Engineer: The target is a flavodoxin-like domain-containing protein from the Terrabacteria group.

Target sequence: MMKNIVVYYSMTGNTESMAKKIASLVNAKCVSYDEVTVDDVLEYDNIVLGCPAMGSEELADEFKPLSDEILAKALGHKIFLFGSYGWGDGEWMRTWESDVKESGSTLGAAGLISNGDDSQIDSSELEAFVSAINA

Starting binder: DDVDFADFDFKALKRALEEIDSLDEVAEFIDKLLIDGEPRLSPKQRRFVQDMGRYVGELIDAADAGRMSAEAARREIRGIKKGLVALLRAVANN

Predicted structure:
């Protein structure tokens, strides 16, 4: 059985709602970005990272250092990405996916995005995302 | 001061937007745009402005709860202003 961790940052609560839903569906430890160290995260098989689109469709400054260090140190891990956006068309997620691929880590599924909270997640996309984590 | 959103003068609206530096002022600008500027907005442009309004409301709630630093608010306002300027330019070219 793969060990799963969800690590998230949330400004408005939308990404937090997604994090809790995903963690429930994949039986993951769910922690805020400031409650965990990179070394702790790297002990898990599947690393699920959540961050909303901020500013002009960027990762939050609060989360980016943790994400960068995880990507720099991960070996043999699968990385999964999710987050909420308020406006725009998902550019931050496409950039973040590229960062994972350039790091040499395995991107385990297409990033899961929502224009709102967990209730706005496309159900077939959620099922595919969860299935990939559980695979 | 009292920019006429119904006349939709891009330069005047952009200038008014540039003077804004708080989330409450951004919300007010968006409300006026949705109410007074509505006849000029395409359905897609209206949805864009509505989405921004909802997001700004969520940011105001986060700020009221003490979850947002001044720097984070400034960053969000800057990003929202960029998006609104692009929208205003597009509407002017409708």
């Amino acid at each position: 059985m793969m060990k799963n961790i969800v690590v998230y940052y949330s400004m408005t609560g939308n990404t937090e709602s997604m994090a809790k839903k995903i963690a429930s569906l994949v039986n993951a430890k769910c922690v805020s970005y400031d409650e965990v160290t990179v070394d702790d995260v790297l002990e898990y098989d599947n690393i699920v990272l959540g961050c909303p689109a901020m500013g002009s469709e960027e990762l939050a400054d609060e989360f980016k250092p943790l994400s960068d260090e995880i990507l720099a140190k991960a070996l043999g891990h699968k990385i999964f990405l999710f987050g909420s956006y308020g406006w725009g068309d998902g550019e931050w997620m496409r950039t973040w996916e590229s960062d994972v691929k350039e790091s040499g880590s395995t991107l385990g599924a297409a990033g899961l995005i929502s224009n709102g909270d967990d209730s706005q997640i496309d159900s077939s996309e959620l099922e595919a995302f969860v299935s990939a984590i559980n695979a | 001061d009292d920019v006429d959103f119904a006349d939709f003068d891009f330069k005047a609206l952009k200038r008014a937007l540039e003077e804004i530096d708080s989330l409450d002022e951004v919300a007010e600008f968006i409300d006026k745009l949705l109410i007074d500027g509505e006849p000029r907005l395409s359905p897609k442009q209206r949805r864009f402005v509505q989405d921004m309004g909802r997001y700004v409301g969520e940011l105001i709630d986060a700020a009221d709860a003490g979850r947002m630093s001044a720097e984070a608010a400034r960053r969000e306002i800057r990003g929202i202003k960029k998006g609104l300027v692009a929208l205003l330019r597009a509407v002017a070219n409708n």

Analyst: Every structure and binding outcome here is predicted, not measured.

Engineer: What does A62G do? The binder's Ala62, in helix 3, just grazes the target's Met11.

Analyst: It is predicted to diminish binding, and the mutant has no reliable placement on the target. Glycine probably loosens the helix as well as removing that small contact.

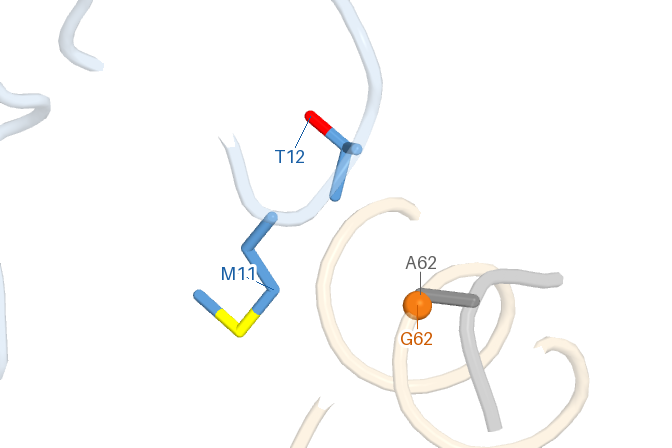
A62G near target Met11 and Thr12, with the old side chain gray, the new one orange and target residues blue. The close-ups each come from a single predicted structure, whose polar contacts are dashed; the text counts only contacts that most of the models share.

Engineer: And E76Y? In helix 4, Glu76 rests against target Met54 and hydrogen-bonds to the backbone of target Gly55.

Analyst: This too is predicted to diminish binding. No convincing complex forms, perhaps because a bulky ring cannot reproduce glutamate's backbone bond.

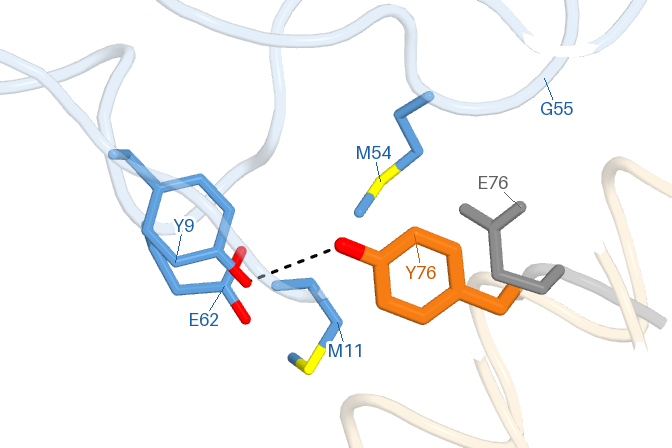
E76Y with target Tyr9, Met11, Met54, Gly55 and Glu62.

Engineer: What about E76L, replacing the same glutamate?

Analyst: Leucine is also predicted to diminish binding, leaving the docking uncertain. Its side chain cannot hydrogen-bond, which suggests that hydrophobic contact with target Met54 is not enough.

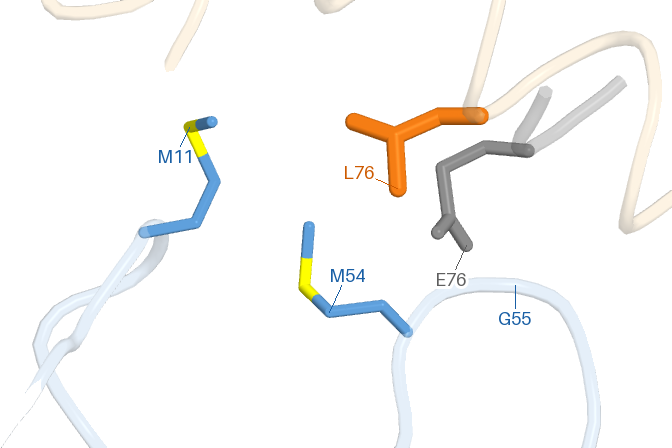
E76L beside target Met11, Met54 and Gly55.

Engineer: Binder Glu58, in helix 3, lies against target Thr12 and hydrogen-bonds to target Asn14. How does E58T fare?

Analyst: It is predicted to diminish binding, so the starting design stays. No dependable pose emerges; threonine may be too short to reach Asn14.

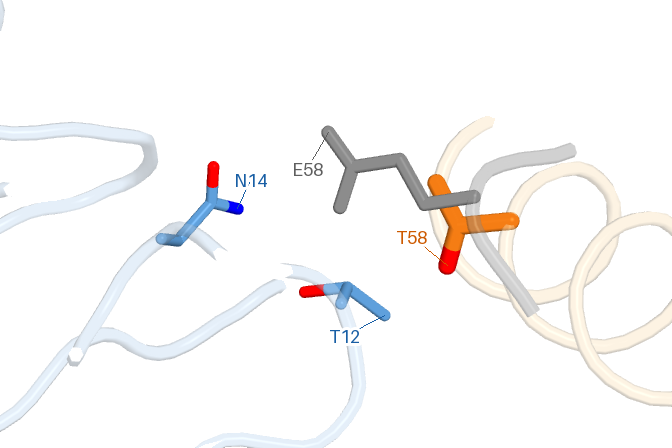
E58T beside target Thr12 and Asn14.

Engineer: And D51N? Asp51, in helix 3, brushes target Gly86 and Asn115.

Analyst: That is predicted to boost binding greatly, making this the best design so far. Asn51 has the same faint contacts, so they don't explain the gain. Possibly it helps to keep the shape while shedding a negative charge near an acidic target.

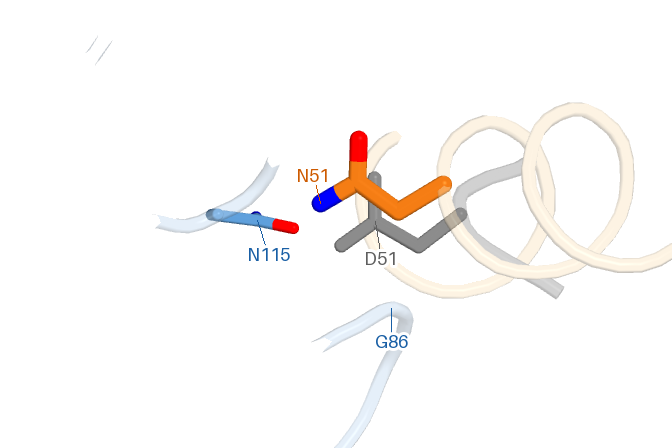
D51N near target Gly86 and Asn115.

Engineer: With Asn51 in place, what does I35R do? Ile35, in helix 2, has no lasting contact with the target.

Analyst: Predicted binding is about the same, and the mutation is not kept. Arginine doesn't engage the target either.

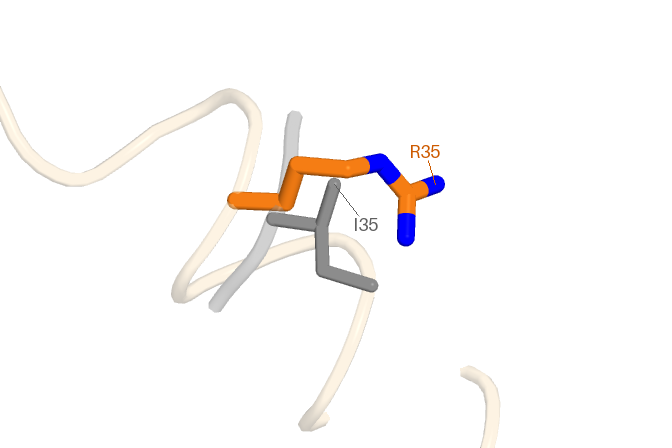
I35R, with no target residue close enough to draw.

Engineer: How about N51T, where asparagine skims target Gly86 and Asn115?

Analyst: It is predicted to diminish binding sharply. Threonine grazes both, plus target Trp87. Binder Arg75 gains packing against target Asp61, while binder Ala62 loses its packing against target Met11. Neutrality alone seems insufficient, and threonine's branched side chain may suit the helix poorly.

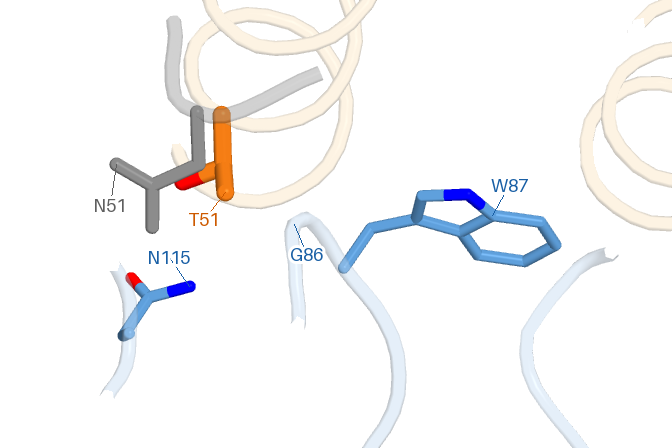
N51T with target Gly86, Trp87 and Asn115.

Engineer: What about N51L/E58P/M68E? Asn51 borders target Gly86 and Asn115, binder Glu58 engages target Thr12 and Asn14, and Met68, in a loop, leans on target Met11.

Analyst: Together they are predicted to diminish binding severely, with no trustworthy complex. Proline could disrupt helix 3, and glutamate could spoil the hydrophobic contact with Met11, but the effects can't be separated.

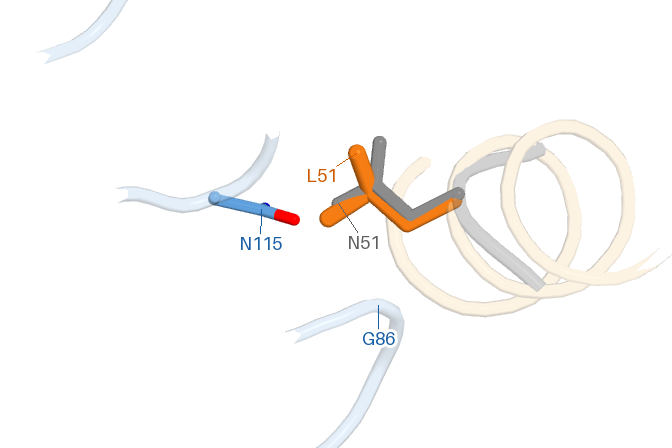
N51L from this mutant, laid onto the earlier design's pose, near target Gly86 and Asn115.

Engineer: What does E58T do now that Asn51 is present? It again replaces the contact with target Thr12 and Asn14.

Analyst: Here it is predicted to diminish binding greatly, again without a reliable pose. Asn51 apparently cannot make up for losing glutamate's reach and hydrogen bond.

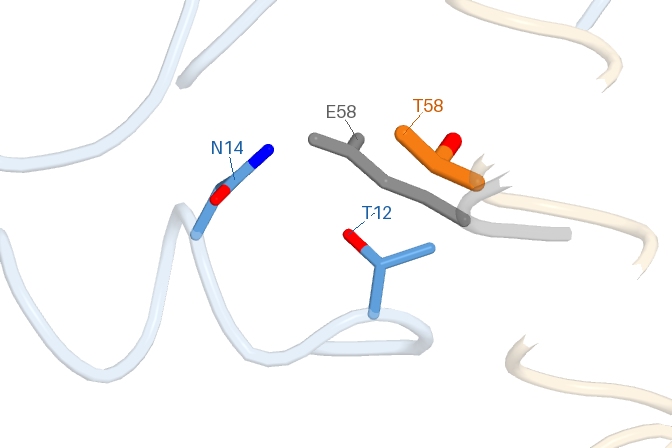
E58T with target Thr12 and Asn14.

Engineer: Ile80, in helix 4, only just reaches target Trp87. What happens with I80F?

Analyst: It is predicted to boost binding, and joins D51N in the best design so far. Phe80 settles against Trp87, although binder Arg54 loses its hydrogen bond to the backbone of target Asn115. The larger aromatic side chain probably fills space that isoleucine leaves open.

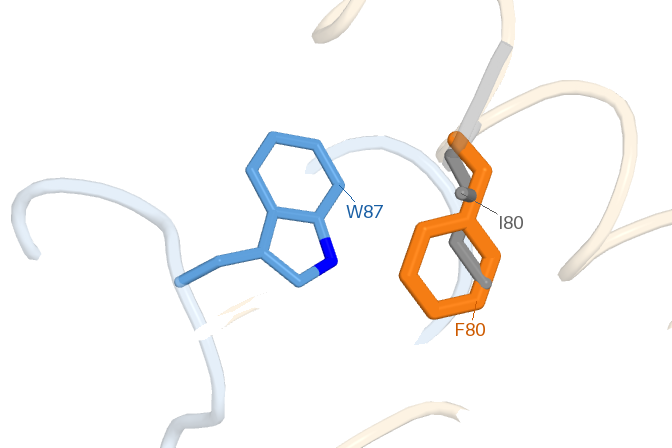
I80F beside target Trp87.

Engineer: And M52F? Met52, in helix 3, also sits against target Trp87.

Analyst: This mutation is predicted to diminish binding strongly. Phe52 still meets Trp87, and binder Arg54 regains its bond to the backbone of target Asn115, so the contacts don't account for the loss. A rigid ring may fit less well than flexible methionine.

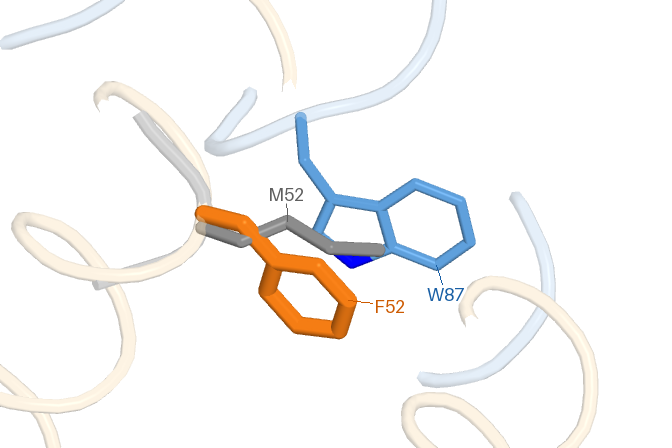
M52F beside target Trp87.

Engineer: What about M52I, at that same contact?

Analyst: Isoleucine is predicted to diminish binding, so Met52 stays. Contact with target Trp87 again persists, hinting that methionine's unbranched, adaptable shape matters beyond its hydrophobicity.

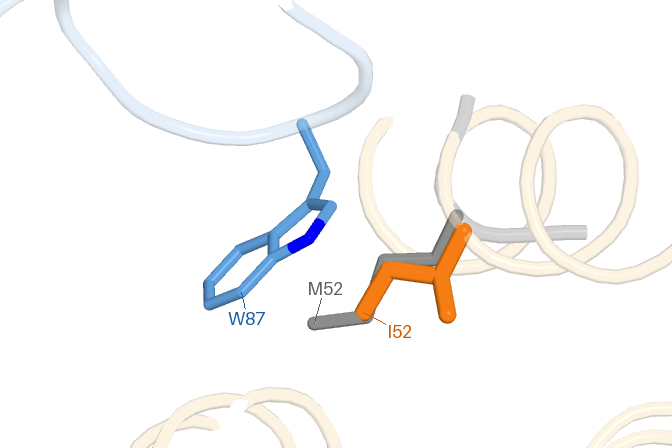
M52I next to target Trp87.

Engineer: Val56 is in helix 3 but makes no consistent target contact. Does V56A matter?

Analyst: It leaves predicted binding essentially unchanged and is not carried forward. Alanine likewise stays clear of the target.

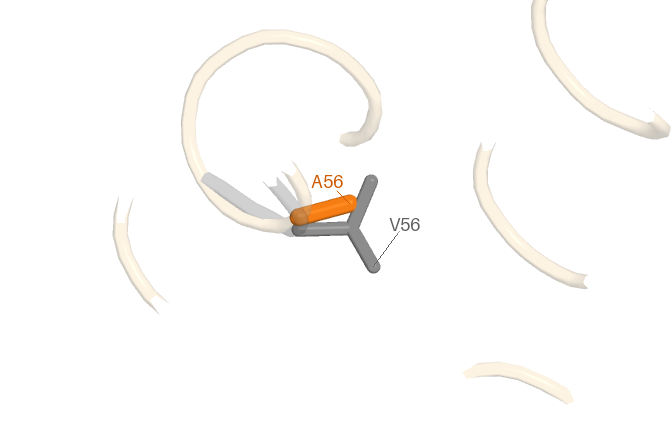
V56A, with no target residue within drawing range.

Engineer: How does G79Y fare? Gly79, in helix 4, lightly touches target Gly55, Ser56 and Trp87.

Analyst: It is predicted to diminish binding greatly. Tyrosine presses against Gly55 and Trp87, but binder Arg54 loses its hydrogen bond to target Asn115, and binder Glu76 comes off target Met54. The ring probably wedges the surfaces apart.

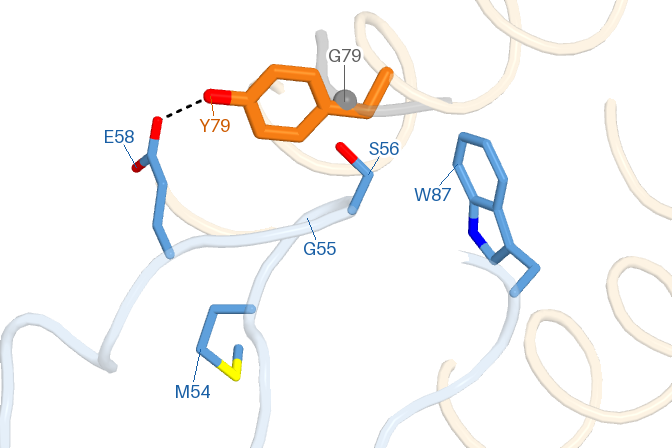
G79Y among target Met54, Gly55, Ser56, Glu58 and Trp87.

Engineer: What about R47K/F48L/Y55H, all in helix 3? Arg47 has no stable target contact, Phe48 lies against target Trp87, and Tyr55 against target Gly86 and Trp87.

Analyst: The combination is predicted to boost binding and becomes the best design so far. Lys47 stays unengaged, while Leu48 and His55 keep their predecessors' partners. Binder Arg54 gains a hydrogen bond to the backbone of target Gly86, and binder Arg75 now packs against target Glu58. Smaller side chains may let the binder seat more closely, though no single mutation can take the credit.

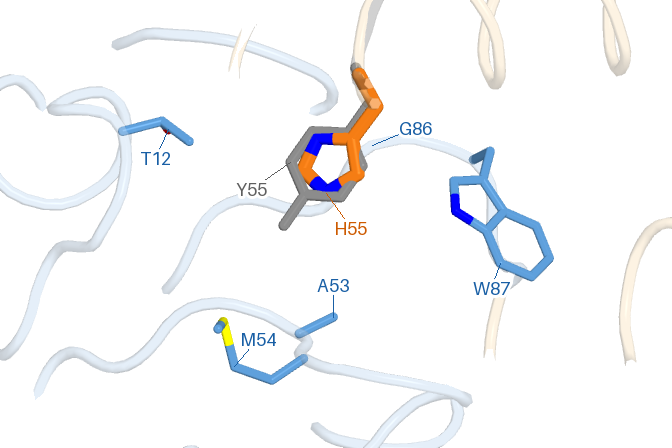
Y55H with target Thr12, Ala53, Met54, Gly86 and Trp87.

Engineer: And L13A/I30V/V49A? These sit in helices 1, 2 and 3 respectively, none in regular contact with the target.

Analyst: Predicted binding holds about level, so they are not kept. The smaller replacements also stay off the interface, and the fold presumably tolerates them.

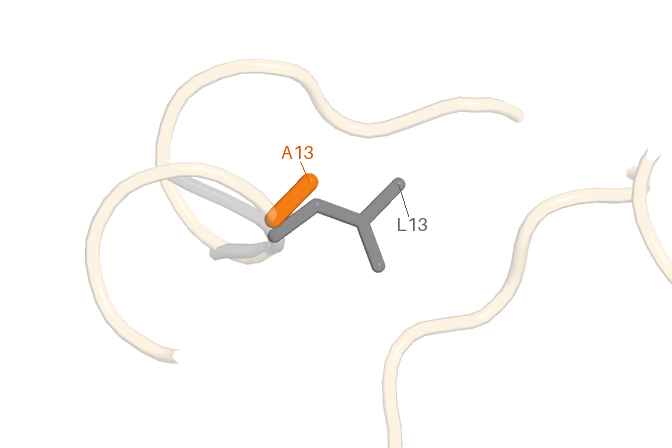
L13A, with no target residue near enough to show.

Engineer: Which design is best overall?

Analyst: The one carrying R47K/F48L/D51N/Y55H/I80F. Together these are predicted to boost binding greatly over the start, with a confidently modelled interface.

Final binder: DDVDFADFDFKALKRALEEIDSLDEVAEFIDKLLIDGEPRLSPKQRKLVQNMGRHVGELIDAADAGRMSAEAARREIRGFKKGLVALLRAVANN

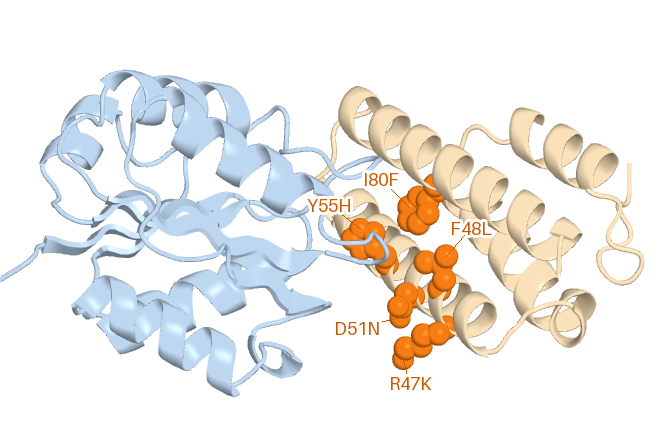
The final complex, with the target pale blue, the binder pale orange and side chains that differ from the start as orange spheres.

Engineer: So what does this target want from a binder?

Analyst: The predictions favor a snug cradle for target Trp87, formed by binder Leu48, Asn51, Met52, His55 and Phe80. Single mutations point to a neutral amide at 51, flexible methionine at 52 and an aromatic ring at 80. The smaller residues at 48 and 55 are supported only as part of a combination.

Around target Met11, binder Ala62 and Met68 supply hydrophobic packing, and binder Arg67 hydrogen-bonds to its backbone. Binder Leu59 covers target Thr12.

Long polar side chains appear to anchor the rest. The predictions favor glutamate at binder 58, reaching target Asn14, and at binder 76, reaching the backbone of target Gly55. Binder Arg54 bonds to target Gly86 and Asn115, and binder Arg75 forms salt bridges with target Glu58 and Asp61, though no mutant tests these arginines.

In the binder, the predictions disfavor aspartate or threonine at 51, phenylalanine or isoleucine at 52, threonine at 58, glycine at 62, tyrosine or leucine at 76, and a bulky ring in place of Gly79.